Biochemist: The target is an ABC transporter substrate-binding protein from Paenibacillus: MADYEKEAAEAREKIKQAIGNETVMFLRLSDKEVRYYSKRNYEVLYDDLGLQPPDSIPDPSDSMKVISLEVLPSINPDHIFFLTEDSAVSSEIQNSQLWKNLKAVKNNHVYMLDYGLWFQGPGGPIGQSKIIEETLKISSLIFAK

The starting 63-residue minibinder is: SSSLLDIFDPETIEKIRKAVKNKDEEEAMKIIEDVLKKGGYSDDAIQLMMMIFSILLNKEINQ

Backbone model:
């Protein structure tokens, strides 16, 4: 594959340019707390796509860090990857005014990921790269004149 | 028959284009998500695609 990797690199660069200054946060919700995750856990997405973590909080030195739910509005990321497990607690928080007023929520930029499958699933960096490339091909069809 | 190009037929592409012209990101994303669900991709793959589409559509609509 030389052509595939070149196409994937071009796709990643196009996404990086489109992202601009937008910020992306990976989180789980429980018991009025937020667990947010180090970008090292999502190197393909952060490094290869140029996603920007919120700069109002430090990248965790371990894999993740716990903060109070009340801090989330001051972070106010543009996009949220919501790492799900079966939990009724997250449903209560998602119905709250705090959650609903987040920029990502109002703009419908919340993406649900299965925590167990994403970290440990078969989709590794090569599978993700192919999905990125194919997604950009479809977007080209959508935006063609 | 598992290619993204196989599941986005011309009629569906045109519906999405109309939503984009109308600056209706929510409608465009809903149509895209519905197509991807019918395409049989894993939920995690769909969410990665939706993030990418959201970023690109938002830039297109808000330029």
């Amino acid at each position: 594959m030389a052509d595939y990797e070149k196409e994937a690199a071009e796709a990643r660069e196009k996404i990086k340019q489109a992202i601009g200054n937008e910020t992306v946060m990976f989180l789980r919700l429980s018991d009025k707390e937020v667990r947010y995750y180090s970008k090292r856990n999502y190197e393909v997405l952060y490094d290869d796509l140029g996603l920007q973590p919120p700069d109002s909080i430090p990248d965790p030195s371990d894999s993740m860090k716990v903060i109070s739910l009340e801090v989330l509005p001051s972070i106010n990321p543009d996009h949220i990857f919501f790492l799900t497990e079966d939990s009724a607690v997250s449903s209560e928080i998602q119905n709250s005014q705090l959650w609903k007023n987040l920029k990502a929520v109002k703009n419908n930029h919340v993406y649900m990921l299965d925590y167990g499958l994403w970290f440990q699933g078969p989709g590794g960096p090569i599978g993700q790269s192919k999905i990125i490339e194919e997604t950009l091909k479809i977007s080209s069809l959508i935006f063609a004149k | 028959s598992s290619s993204l190009l196989d599941i986005f037929d011309p009629e569906t592409i045109e519906k999405i284009r109309k939503a984009v012209k109308n600056k209706d990101e929510e409608e465009a994303m809903k149509i895209i998500e519905d197509v991807l669900k019918k395409g049989g991709y894993s939920d995690d793959a769909i969410q990665l695609m939706m993030m990418i589409f959201s970023i690109l559509l938002n830039k297109e609509i808000n330029q």

Where do they meet?

Structural biologist: The binder's third helix lies along a largely hydrophobic target surface that includes I131, T135, F143, F81 and Y111. Its opening loop and first helix cover target I138, L141 and I142. All structures and effects here are computed predictions, with no binding measurements behind them.

Biochemist: The first design changes D to Q at position 44 and L to I at 48. D44 touches target L113 and hydrogen-bonds to D114's backbone; L48 contacts target W118, Q128 and I131. Does it bind more tightly?

Structural biologist: No, predicted binding is weaker, with no reliable placement. This starting arrangement may depend on one or both original side chains.

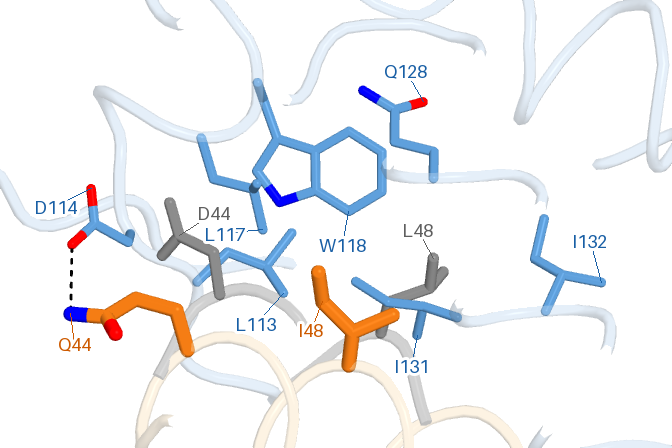
D to Q at 44 and L to I at 48 near target D114, W118 and I131, with old side chains gray, new ones orange and target residues blue. Here and below, any dashes link polar atoms that lie close in one sampled model; a bond that most other predictions lack is treated as absent in the text.

Biochemist: Suppose we change L to R at position 5, beside target L141, and I to W at 52, against target I15, I132 and T135. Which way does binding move?

Structural biologist: Predicted binding stays flat, so neither is kept. Both retain their partners, and W52 adds a hydrogen bond to target Q128. Losses elsewhere, including binder R17's bond to target L141, may offset that.

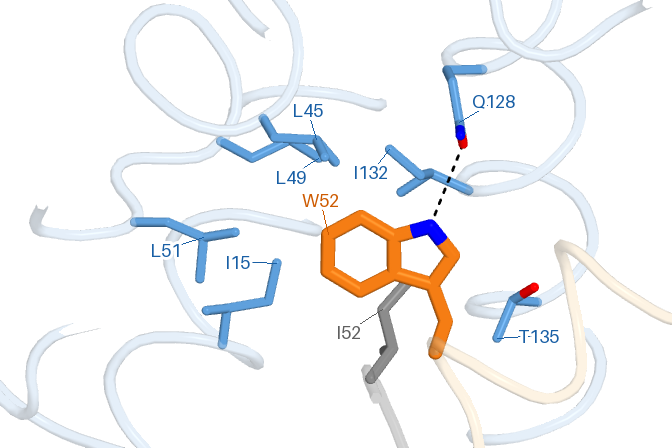
I to W at 52, with target I15, Q128, I132 and T135.

Biochemist: Take S to K at position 2, which has no steady contact, and S to Q at 54, which hydrogen-bonds to target H109 and Y111. Does the binder attach better?

Structural biologist: It is predicted to attach far less well, without a dependable pose. Glutamine may crowd serine's spot, though the pair isn't separated.

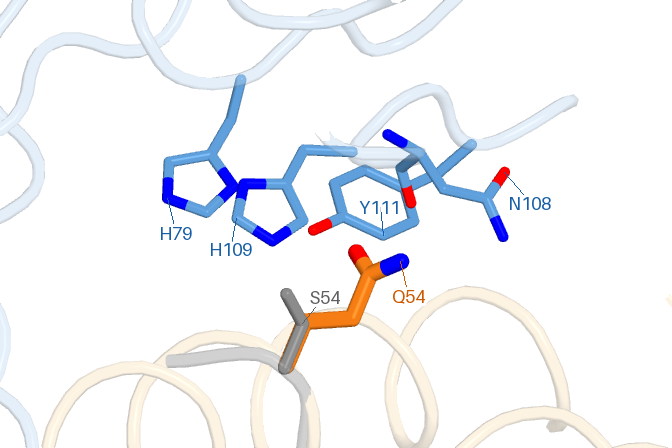
S to Q at 54, overlaid on the earlier pose, with target H109 and Y111.

Biochemist: How do F to A at position 8, against target I138, and S to L at 54, beside target Y111, affect the bound state?

Structural biologist: The modelled complex is greatly destabilised, its geometry uncertain. Alanine removes an aromatic contact surface, while leucine adds bulk and cannot donate serine's hydrogen bond. Either could matter.

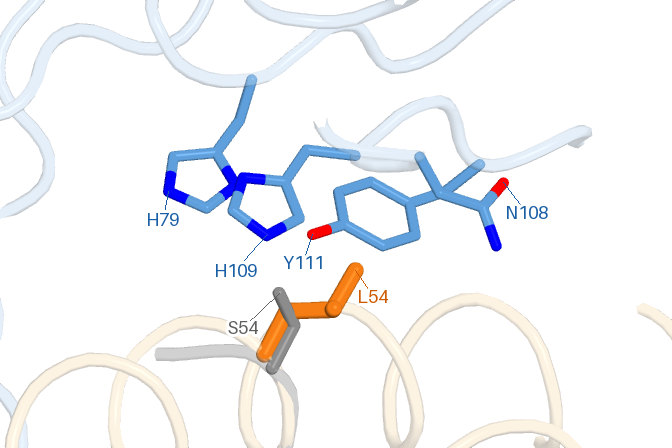
S to L at 54, overlaid on the earlier pose, with target H109 and Y111.

Biochemist: Next come L to R at position 4, touching target E134 and I138, and D to L at 44, by target L113 and D114. Is binding preserved, improved or reduced?

Structural biologist: Reduced, in the prediction, and no clear pose emerges. Charge on a hydrophobic contact, or lost polarity at 44, could be responsible.

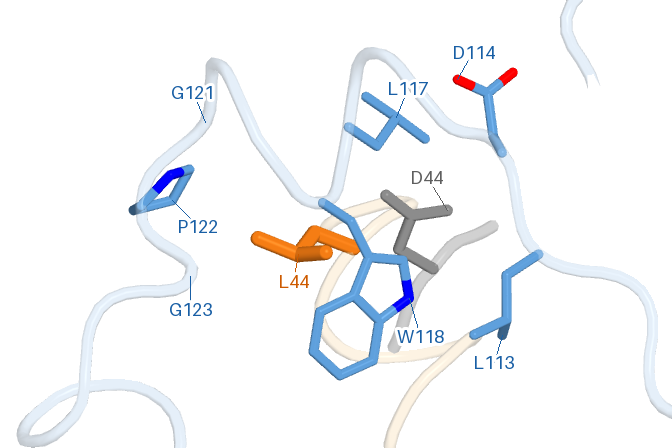
D to L at 44, with target L113, D114 and L117.

Biochemist: Binder R17 hydrogen-bonds to the backbone of target L141 and I142, and K59 touches target A18. Do R to V at position 17 and K to I at 59 tighten binding?

Structural biologist: No, expected binding weakens and the placement is unreliable. Valine's side chain cannot make those bonds, but isoleucine may contribute too.

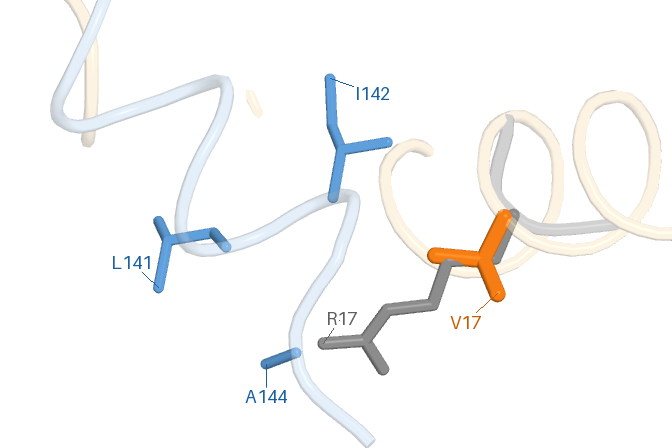
R to V at 17, overlaid on the earlier pose, with target L141, I142 and A144.

Biochemist: Where does binding go with L to F at position 48, against target W118, Q128 and I131, and F to M at 53, against target T135, I138 and S139?

Structural biologist: Sharply downward, most likely, with no trustworthy pose. Both remain hydrophobic, which suggests that shape matters at one or both positions.

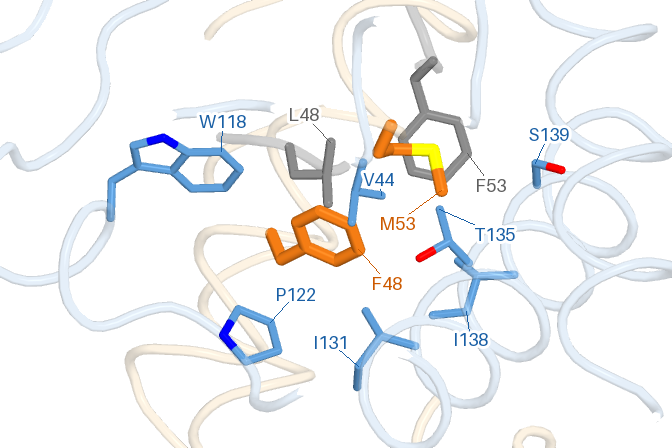
L to F at 48 and F to M at 53, with target W118, I131, T135 and I138.

Biochemist: Try R to K at position 17, which bonds to the target backbone, and E to H at 25, which hydrogen-bonds to target H109. Is attachment better?

Structural biologist: No, it is predicted to be poorer, and the binder's location is unclear. Lysine keeps the charge but lacks arginine's spread of hydrogen-bond donors. Losing E25's bond is another possible cause.

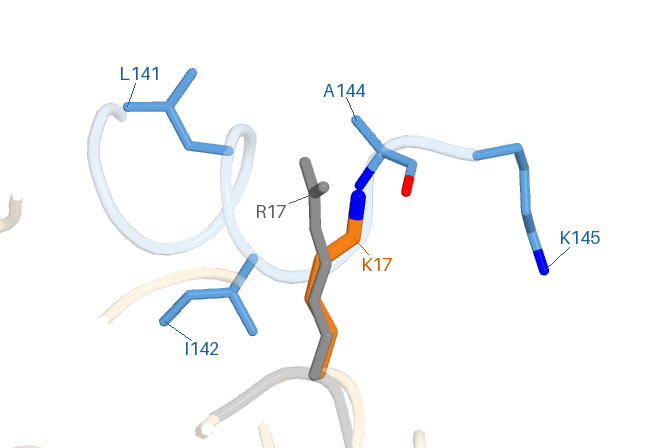
R to K at 17, overlaid on the earlier pose, with target L141, I142 and A144.

Biochemist: What happens to the bound state with L to F at position 5, on target L141, and L to M at 57, on target F143?

Structural biologist: It is strongly destabilised in the model. No credible pose remains to explain why such mild substitutions cost so much.

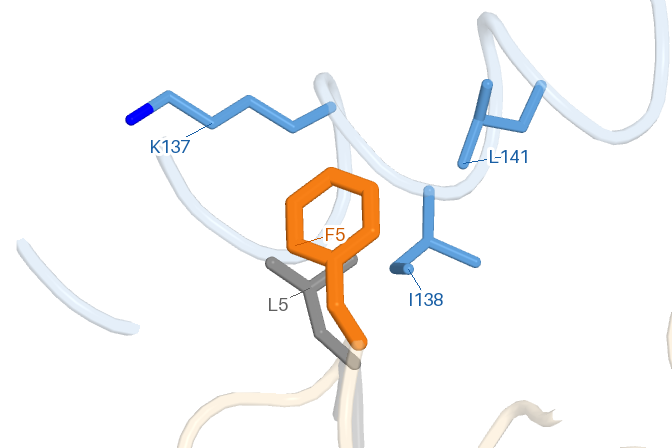
L to F at 5, with target K137, I138 and L141.

Biochemist: Now take Q to G at position 47 and M to V at 51. Q47 touches target M112 and L113, bonding to M112's backbone; M51 contacts target L51, F81 and Y111. How does binding fare?

Structural biologist: Predicted binding improves, making this the best design so far. The binder shifts: V51 meets target F26, L45, F81 and L117, while G47 only grazes L117. Binder S54 and I55 also reach target F81. Together, the smaller residues may let the helix settle closer.

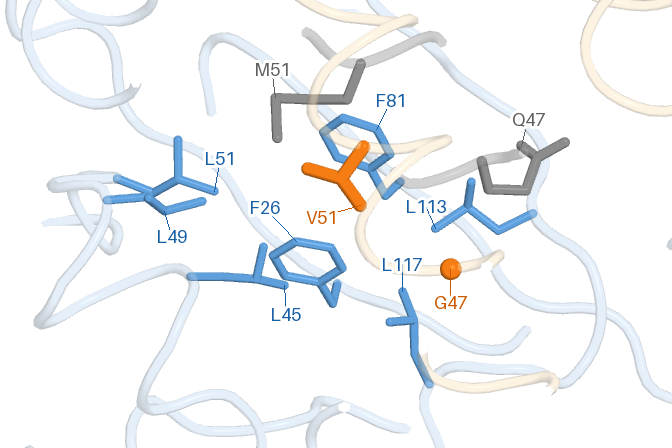
M to V at 51 and Q to G at 47, with target F26, L45, F81 and L117.

Biochemist: On that background, does K to L at position 59, beside target A18, bind more tightly?

Structural biologist: No, computed binding is weaker. L59 still touches A18, but binder I55 loses target I19. This edge position may prefer a polar residue.

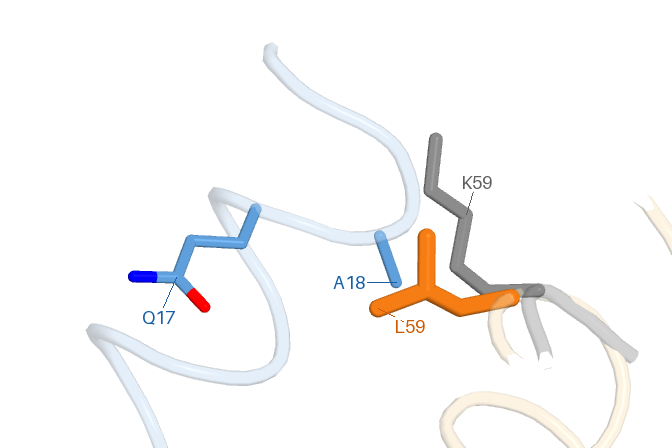
K to L at 59, with target Q17 and A18.

Biochemist: Which direction does L to I at position 48 take us alone? The leucine now touches target I131.

Structural biologist: Upward, by prediction, so it is kept. I48 contacts target V44, P122 and I126, and binder I52 regains target I132. Isoleucine's branching seems to suit the shifted helix. It appeared in the weaker first design, but with another substitution and a different background.

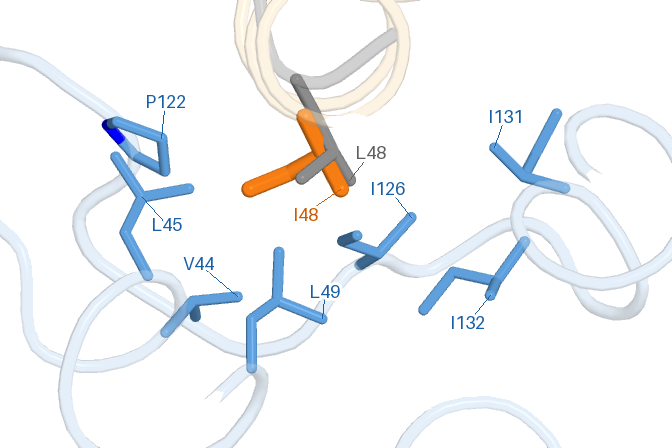
L to I at 48, with target V44, P122 and I126.

Biochemist: Binder E33 touches target L117 and lies near the like-charged D114. Does E to V at position 33 help attachment?

Structural biologist: Predicted attachment is about as before, so E33 stays. Valine makes no steady contact; relieving repulsion may merely balance the lost packing.

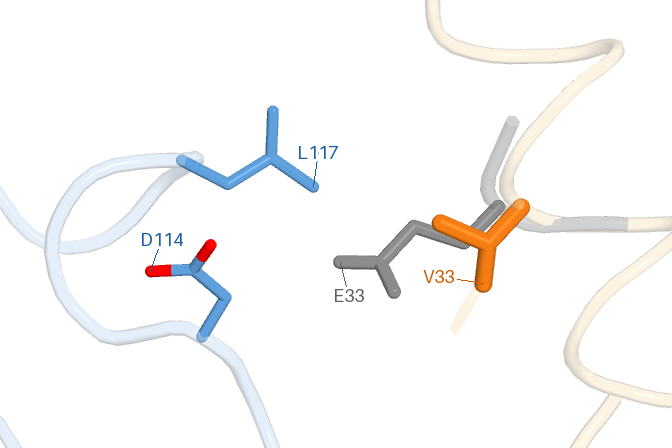
E to V at 33, with target D114 and L117.

Biochemist: How do V to Y at position 51, among target F26, L45 and F81, and E to F at 60, against target F143, affect the bound state?

Structural biologist: It is severely destabilised in the prediction, with no convincing placement. Tyrosine probably overfills valine's pocket, although F60 could share the blame.

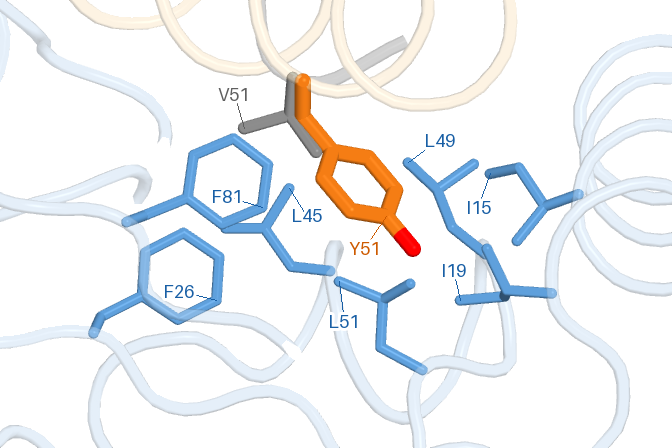
V to Y at 51, overlaid on the earlier pose, with target F26, L45 and F81.

Biochemist: Consider D to Q at position 44, now touching target P122, and A to E at 45, which just brushes target I131. Is binding preserved, improved or reduced?

Structural biologist: Improved, according to the model, and both carry forward. Q44 lies against target W118 and F119, and E45 against I131. Longer side chains may supply more packing while keeping polar tips. Q44 was also in the first design, so context appears to matter.

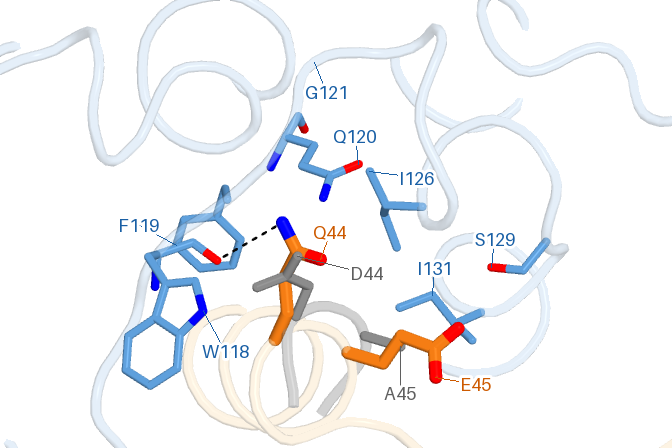
D to Q at 44 and A to E at 45, with target W118, F119 and I131.

Biochemist: Do D to T at position 9, without a steady contact, and K to N at 59, by target A18, tighten binding?

Structural biologist: Yes, predicted binding is tighter, giving a new best design so far. T9 remains off the interface and N59 keeps A18. Binder R17 regains its backbone bond to target I142, and Q44 reaches target I126. A neutral polar residue may suit 59, but neither substitution is isolated.

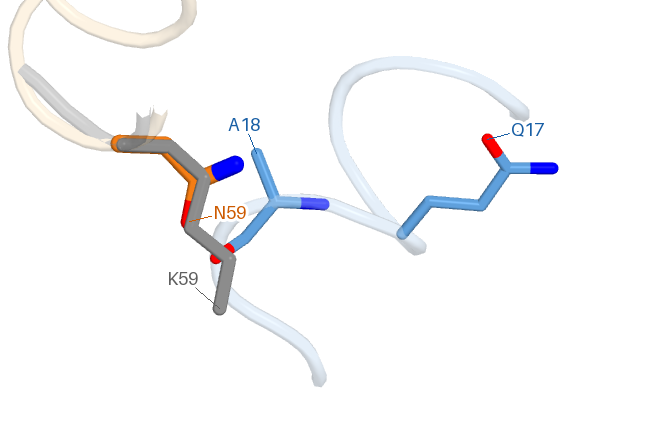
K to N at 59, with target Q17 and A18.

Biochemist: Suppose we add I to F at position 16, on target I142, and S to A at 54, now against target F81 and Y111. Which way does binding move?

Structural biologist: Steeply downward, the model suggests. Both keep their partners and F16 adds target F143, but binder L4 loses its packing and backbone bond with target E134. The larger ring may displace the opening loop, or serine's hydroxyl may matter.

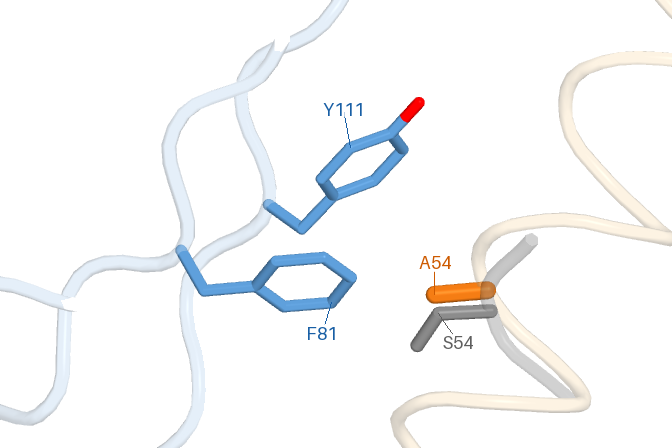
S to A at 54, with target F81 and Y111.

Biochemist: Does the binder attach better with E to I at position 60, against target F143?

Structural biologist: No, it is expected to attach less well. I60 keeps F143, and binder N58 gains a hydrogen bond to target Y111, but R17 loses its bond to target I142. Glutamate may better suit this partly exposed helix end.

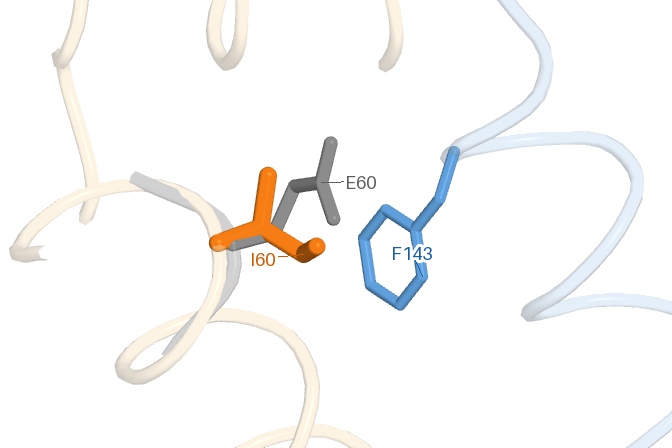
E to I at 60, with target F143.

Biochemist: What is the impact of L to V at position 56, touching target K14 and F143, and N to E at 59, touching target A18?

Structural biologist: The predicted bound state is greatly destabilised. Both retain their partners, while binder R17 loses its bond to target A144 and I55 loses target L51. Shorter reach or added charge might disturb the helix; the contacts don't settle which.

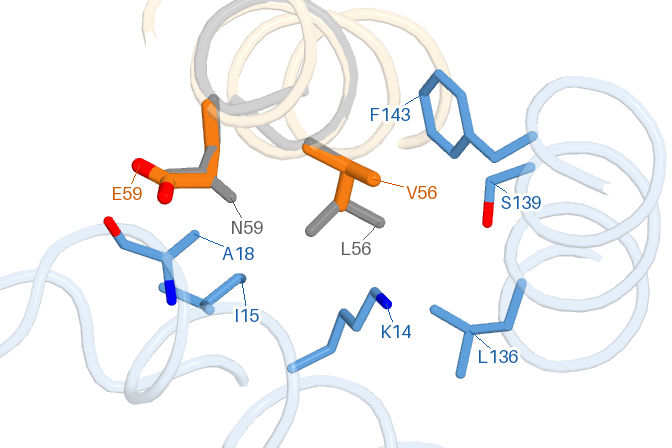
L to V at 56 and N to E at 59, with target K14, A18 and F143.

Biochemist: Which design is best overall?

Structural biologist: The one combining T9, Q44, E45, G47, I48, V51 and N59. It has a confidently modelled interface and is predicted to bind far better than the start.

Its sequence is: SSSLLDIFTPETIEKIRKAVKNKDEEEAMKIIEDVLKKGGYSDQEIGIMMVIFSILLNNEINQ

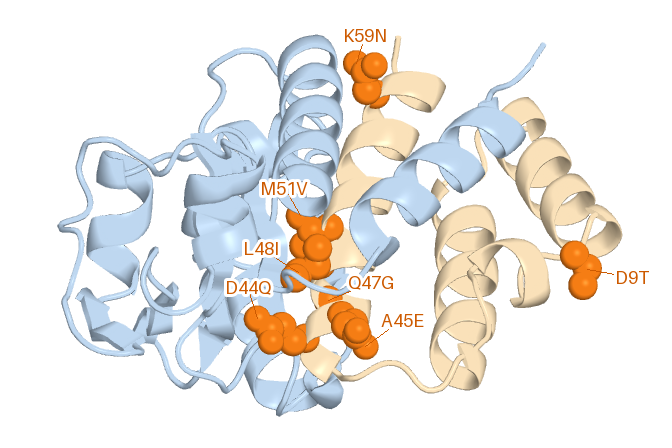
The final complex, with the target pale blue, the binder pale orange and substituted side chains as orange spheres.

Biochemist: So what does this target want from a binder?

Structural biologist: The predictions favor a closely fitting hydrophobic face on the third helix. Binder I48 meets target V44, I126 and I131; compact V51, accompanied by G47, fits against target F26, L45 and F81. Binder I52, F53 and I55 extend that face, with small S54 beside target Y111 and L56 and L57 on target F143.

Alongside, binder L4, L5, F8, I13 and I16 cover target I138, L141 and I142, while R17 bonds to the backbone of target L141, I142 and A144. The rim favors polar side chains: binder Q44, E45, N59 and E60.

The predictions argue against leucine at binder position 59 and isoleucine at 60. Aromatics at 48 or 51, and replacements for R17 or S54, also look unfavorable, though that evidence comes only from paired substitutions.